Editing a minibinder against Ras suppressor protein 1

The starting design was a 69-residue minibinder that laid three strands against the strand-rich face of its target, Ras suppressor protein 1. All structures and binding effects described here were computed, not measured.

Target: MSKAAKKVLDEARESGNPEIELQDKQIAKIEDLPGLLTMEHITRLTLSHNRLSSLPPAIAHLTNLEILNLYNNHLVELPVAISSLNKLRILNVGMNRLDTLPRGFGSFPVLEVLDFSYNNISEETLPGNFFMLESLRALYMADNDFEILSPEIKNFKNLQILVLRDNDLVDLPREVGELHRLRELHLQSNRLQVLPPEISYLDLQGSKSCFRIDGNHLIQMLADQLLLGISHVIDIMKTPTYKFTYERHQKSNSQYPPKNLEAKDRKISRVKSQLA

Starting design: MSDEDYEALKRAALAYRKANPRATGQGGGSFLFRLGEHEYWASNYVDDDDDDDDAASIFINTVSLSDLS

A model of the two together, with the target as the first chain:
Amino acid sequence: MSKAAKKVLDEARESGNPEIELQDKQIAKIEDLPGLLTMEHITRLTLSHNRLSSLPPAIAHLTNLEILNLYNNHLVELPVAISSLNKLRILNVGMNRLDTLPRGFGSFPVLEVLDFSYNNISEETLPGNFFMLESLRALYMADNDFEILSPEIKNFKNLQILVLRDNDLVDLPREVGELHRLRELHLQSNRLQVLPPEISYLDLQGSKSCFRIDGNHLIQMLADQLLLGISHVIDIMKTPTYKFTYERHQKSNSQYPPKNLEAKDRKISRVKSQLA
Amino acid sequence: MSDEDYEALKRAALAYRKANPRATGQGGGSFLFRLGEHEYWASNYVDDDDDDDDAASIFINTVSLSDLS
């Protein structure tokens, strides 16, 4: 057991500090930390940059957690009980070895920020109730294995930020256009050829907005406008000519662009998974 | 929030990330930082081919945790 980790816990018990900072402590099992899982008053737990391969179900005993940071560990799964953390507002499980999220994961009632970037999750491994996370304001899914996005994304009515870069997306559902609060949409480095015209009406050009589509396989009509700037892409998507082109593309029996296997081999999640 | 305040917030987030390089991974990520009485969720993304454009890659979620209720 690390003396540094024990000191953090001892000081937190003495002071009553509800915010526990255990990053970079070479921790392999949190149940080996004396009394951490009984400190029911804590509201923030940072375990980033450790060696955790799993979490015990007893993590759910920390019922006052509002922020849980598990970034850059070796997690291969999360316990089903984690969604019992009914005050959790921010969960970061990025840069781990996850290929699924646990059954019932959509049961977090107040979750506002979810980051599972740099994992190996796909549309097929999301739990069935995932899209019940209706409190989400920011969703980070970068560098995973998604090829499609479910139309149920429309359930995230509070979503302001959606990050899908460095996946294998071949299509984006029209229902993304129903995310009326969305101001940041990151789609770079996918396999997209067309974009649904419905997203052109979102506030993606404002001073507090970001819309990225570079590194795709866009049809020439969109690619030519992207050379002029993102505002030109948004403008052309509102035209009847583009809307007709989009509808025709979606009805055709065309092949999707091939995956870029070289870029995929160099993605951060793949490198980390291979080094396991 | 005004455009000036938002740009100042972006500069503060970038300064925090530079001072705390482990707040994100190699390819970028999301992080929490404090400015004044408020906490903010921010993110940055690093393109593998673009080492010199860090300020253009940082974005603020504009969600103040103090104002979420």

The binder's W41 rested on the target's I90, V113 and Y140, with polar contacts around this patch. Its first helix reached the target's S207 and K208.

The first variant combined M1G and E39H. The binder's M1 had made a backbone hydrogen bond to target K208, and E39 a salt bridge to target R44. It was predicted to perform far worse than the start. No reliable binding arrangement emerged. Glycine can still make backbone bonds, so the missing charge is the likelier cause.

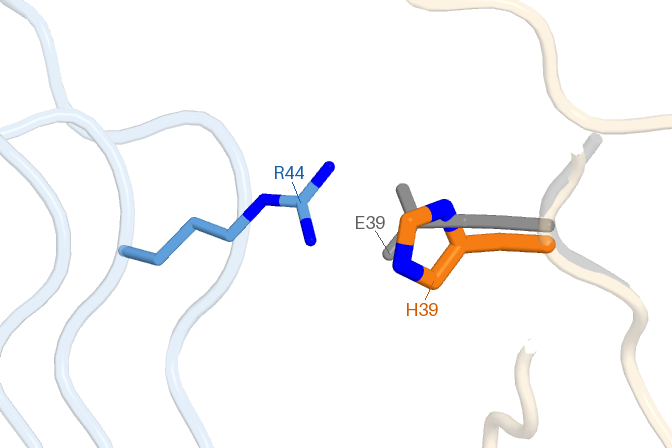
E39H overlaid on the earlier pose near target R44, with the old side chain gray, the new one orange and target residues blue. These views use one predicted model apiece and draw its polar contacts as dashes; the text follows the consensus of the predictions, so the two can differ.

E39Q changed that same salt-bridging glutamate alone. The predicted effect on affinity was strongly detrimental. Glutamine still hydrogen-bonded to target R44, and also to target E19, which suggests that a neutral partner cannot replace the negative charge.

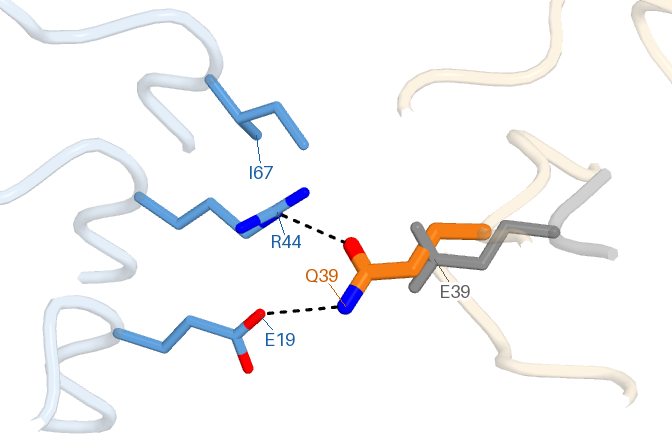
E39Q with target E19, R44 and I67.

Next came S30L with L65E. S30 had hydrogen-bonded to target D115 and touched Y140, while L65 lay against target I90 with its backbone bonded to R89. The pair came out about neutral in the prediction and was not kept. The binder moved, L30 met target V113 and Y140, and E65 had no lasting partner. A hydrophobic gain may have offset a loss.

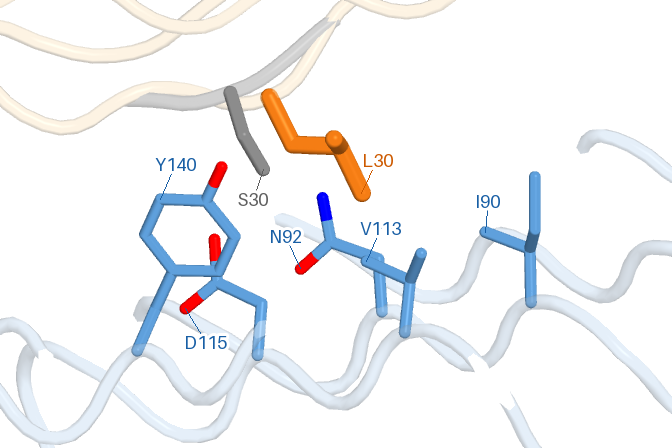
S30L with target I90, N92, V113, D115 and Y140.

N20Y replaced a loop asparagine that had no regular contact with the target. This variant was predicted to outperform the start and became the best design so far. The ring settled against target D24 and H49, probably supplying surface that asparagine lacked. The binder repositioned, giving up its contacts with target S207 and K208, while its Y16 bonded to target H49 and its R34 paired with target E19.

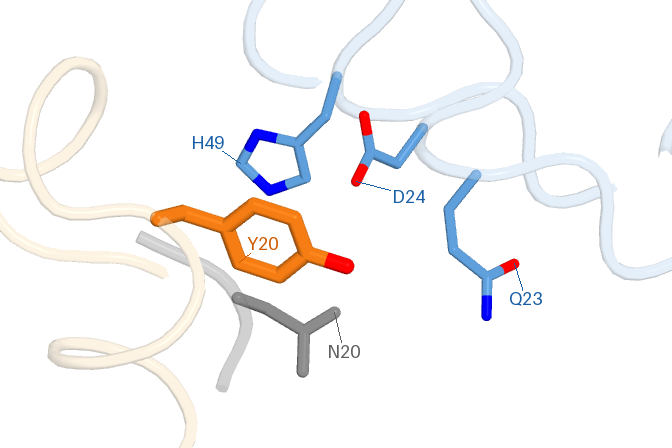
N20Y near target Q23, D24 and H49, with the old binder overlaid on the new pose.

S43L enlarged a strand serine lying against target Y140. The expected effect on affinity was a large loss. Leucine still touched Y140, but the binder's Y45 lost hold of target H186. Despite new contacts elsewhere, the added bulk may have disturbed a close fit.

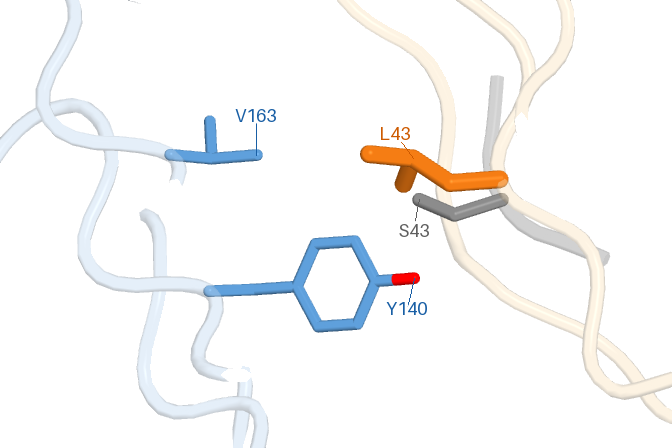
S43L with target Y140 and V163.

Y20N and V63I were tried together, removing the ring from target D24 and H49 and enlarging a valine that touched target V113 and R137. The prediction was unfavorable. Neither new residue held a contact, and the binder slid back toward target K208. Undoing the earlier gain could explain this, so the cost of V63I is unclear.

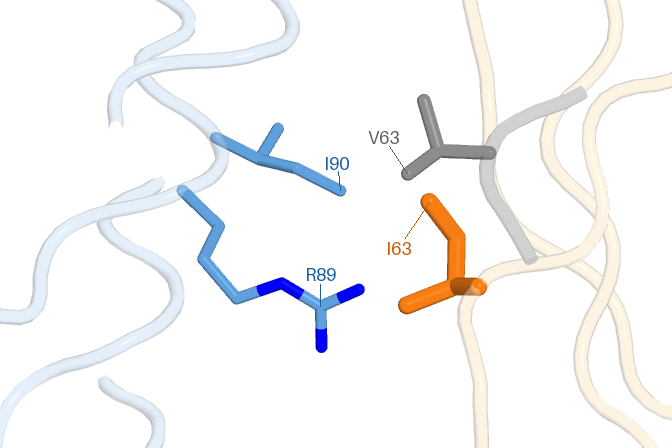
V63I near target R89 and I90, with the old binder overlaid on the new pose.

G25S and D52P changed a helix residue and a loop residue, neither in regular contact with the target. The variant was predicted to beat the best design so far, and both edits were carried forward. Neither new residue engaged the target, though the binder's N61 now touched target E184. Both edits restrict the backbone and might steady the fold, but the contacts do not explain the gain.

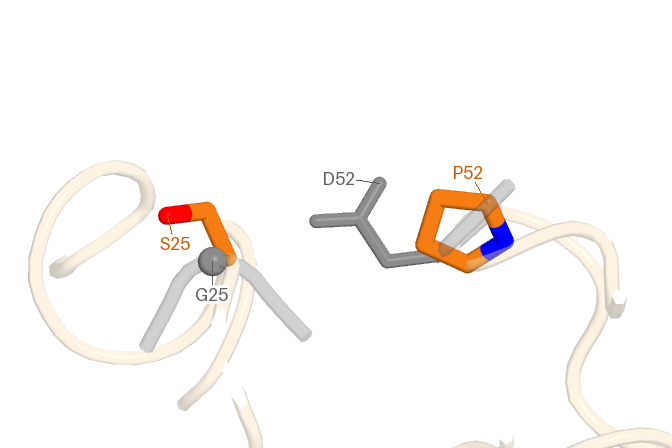
G25S and D52P, with no target residue close enough to draw.

Y16M and Y45F came next. Y16 had hydrogen-bonded to target H49, while Y45 lay against target R165 and H186 and hydrogen-bonded to H186, Q188 and R212. The modelled effect on affinity was detrimental. M16 lost touch with the target, and F45 kept only R165. The tyrosine hydroxyls probably mattered, though their shares cannot be separated.

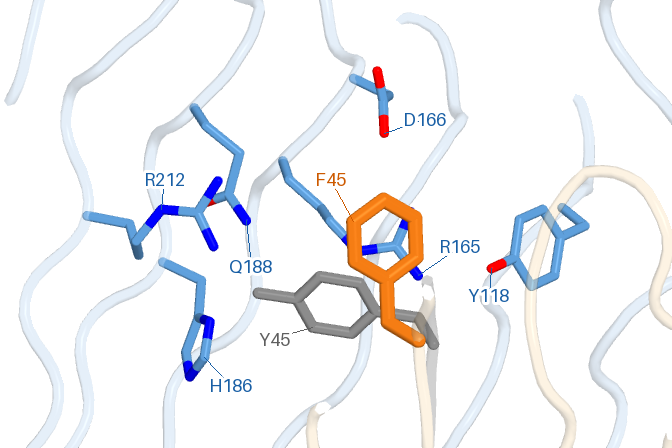
Y45F with target R165, H186, Q188 and R212.

E39T and F59Y altered the glutamate paired with target R44 and a phenylalanine resting on target R212. The prediction was strongly unfavorable, with no dependable model of the complex. Losing the charge at 39 could account for that, leaving F59Y hard to judge.

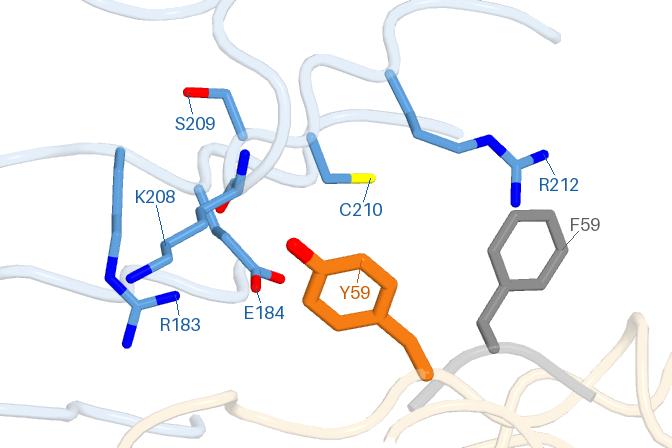
F59Y overlaid on the earlier pose near target E184, C210 and R212.

Q26I was paired with G28V. Q26 had only grazed target Y118, R266 and R270, while the G28 backbone bonded to target Y71 and Y118. The variant was predicted to perform far worse than the best design so far. I26 reached target M95 and V28 touched Y118, but the backbone bonds disappeared. A branched side chain at 28 may prevent that close approach.

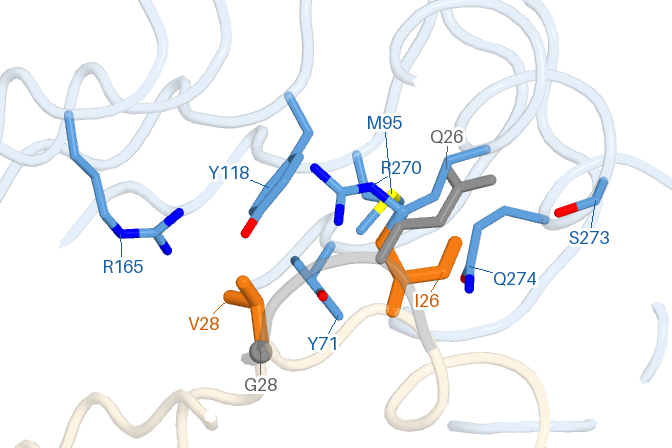
Q26I and G28V with target Y71, M95 and Y118.

D48S removed a loop aspartate that formed a salt bridge with target R266. Essentially no effect on affinity was expected, and the edit was not kept. Serine found no partner, so this bridge probably contributed little, as is common for exposed charge pairs.

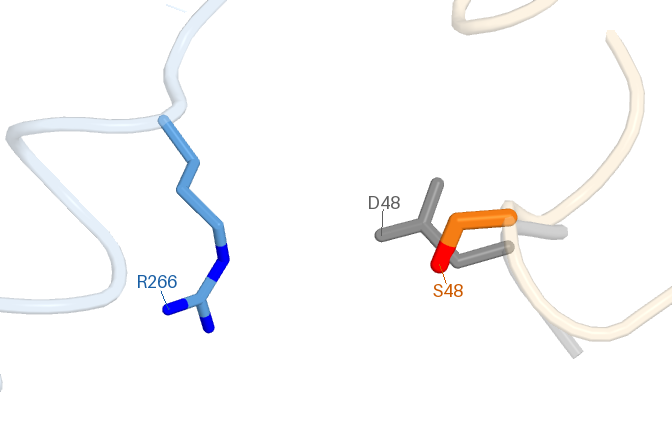
D48S with target R266.

L32I and N44H changed two strand residues, a leucine touching target I67 and an asparagine with no lasting target contact. The prediction was favorable, making this the best design so far. I32 only brushed target R44 and I67, H44 stayed out of contact, and the binder's N61 gained a hydrogen bond to target E184. Isoleucine suits strands and may have helped the sheet, but neither edit can be credited alone.

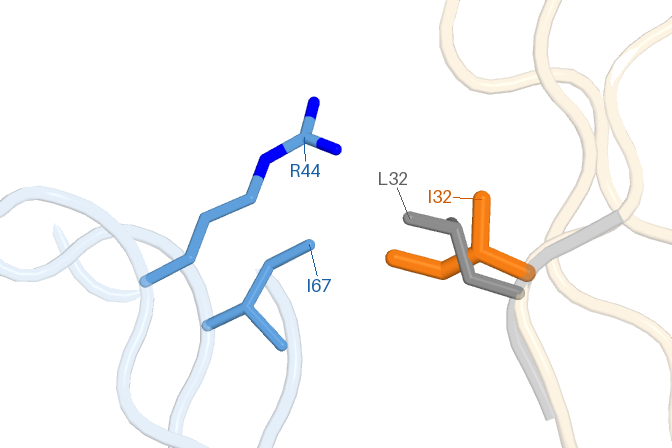
L32I with target R44 and I67.

E39Y put an aromatic ring in place of the glutamate bridging to target R44. The variant was predicted to fall far below the best design so far, and no trustworthy pose emerged. A ring can stack on arginine, but apparently could not stand in for the charge here.

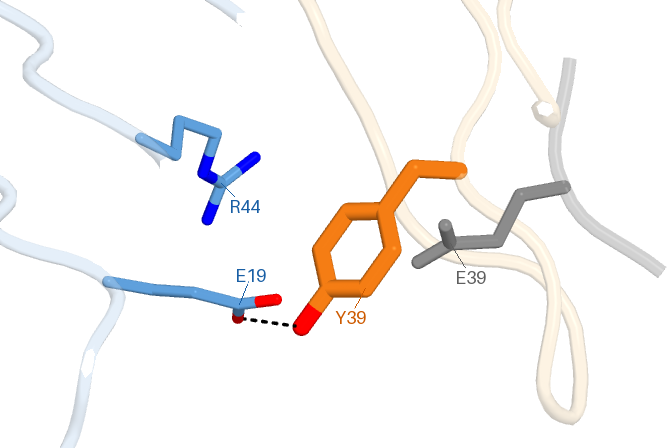
E39Y with target E19 and R44.

F59L came with N61F. F59 had rested on target R212, while N61 touched target I161 and hydrogen-bonded to Y140 and E184. The computed effect on affinity was detrimental. F61 spread across target Y140, I161, V163, E184 and H186 without those bonds, and L59 scarcely reached R212, to which the binder's Y45 also lost its bond. The broader contact seemingly did not repay these losses.

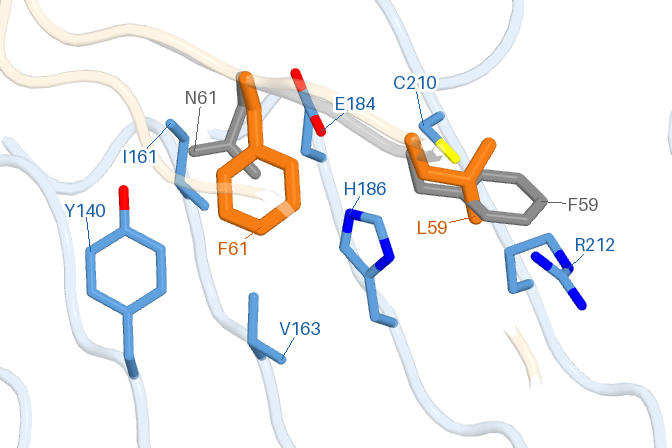
N61F and F59L with target Y140, I161, E184, H186 and R212.

G27A and L65Y enlarged a glycine that skimmed target Y118 and I268 and the leucine beside target R89 and I90. The prediction was strongly unfavorable. A27 pressed against target Y118, and Y65 met target I67, R89 and I90 but lacked the backbone bond to R89. The binder moved, perhaps to accommodate the bulk at either site.

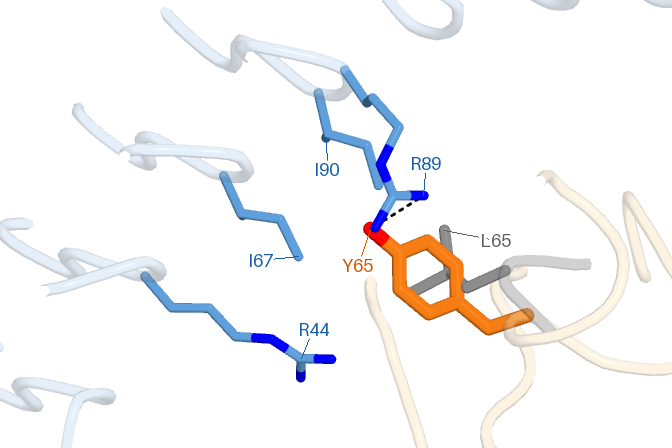
L65Y with target R44, I67, R89 and I90.

Y20R and D47E replaced the ring against target D24 and H49 and an aspartate bridging to target R212. The variant was predicted to do far worse than the best design so far. R20 found no partner, and the repositioned binder lost the bond from its Y16 to target H49. E47 kept the bridge and bonded to target Q188, but sat near the like-charged D214. Either the lost ring or that repulsion could be responsible.

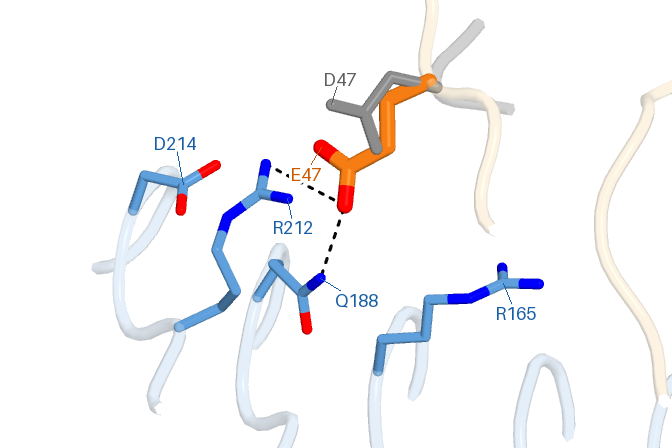
D47E with target R165, Q188, R212 and D214.

Y20H and F59E exchanged the rings lying against target D24 and H49 and against target R212. The expected effect on affinity was strongly detrimental. H20 kept only H49. E59 formed a salt bridge with R212, but the binder's Y45 lost target H186 and Q188, so the new charge pair may have disrupted its neighbors.

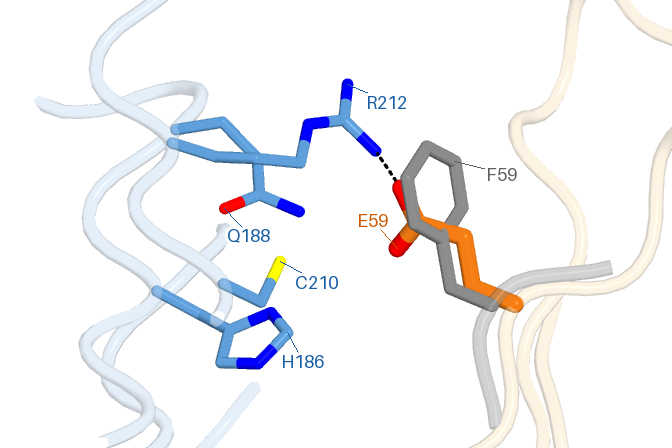
F59E with target H186, Q188, C210 and R212.

The best design overall carried N20Y, G25S, D52P, L32I and N44H. It was predicted to bind far better than the start, with a confidently modelled interface.

Final design: MSDEDYEALKRAALAYRKAYPRATSQGGGSFIFRLGEHEYWASHYVDDDDDPDDAASIFINTVSLSDLS

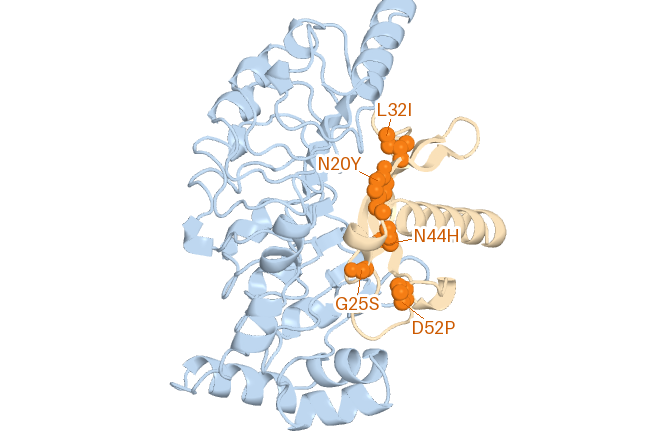
The final complex, with the target pale blue, the binder pale orange and side chains that differ from the start as orange spheres.

For this target, the predictions most clearly favor glutamate at binder position 39 facing target R44, tyrosine at 20 against target D24 and H49, and a small residue at 43 beside target Y140. With less certainty, because the edits came in pairs, they favor binder tyrosines at 16 and 45 for hydrogen bonding, phenylalanine at 59 on target R212, asparagine at 61 between target Y140 and E184, and glycines at 27 and 28 near target Y118. The binder's W41, never edited, covered target I90 and N92. The predictions argue against neutralizing position 39, crowding the close-fitting positions, or trading established hydrogen bonds for bulk.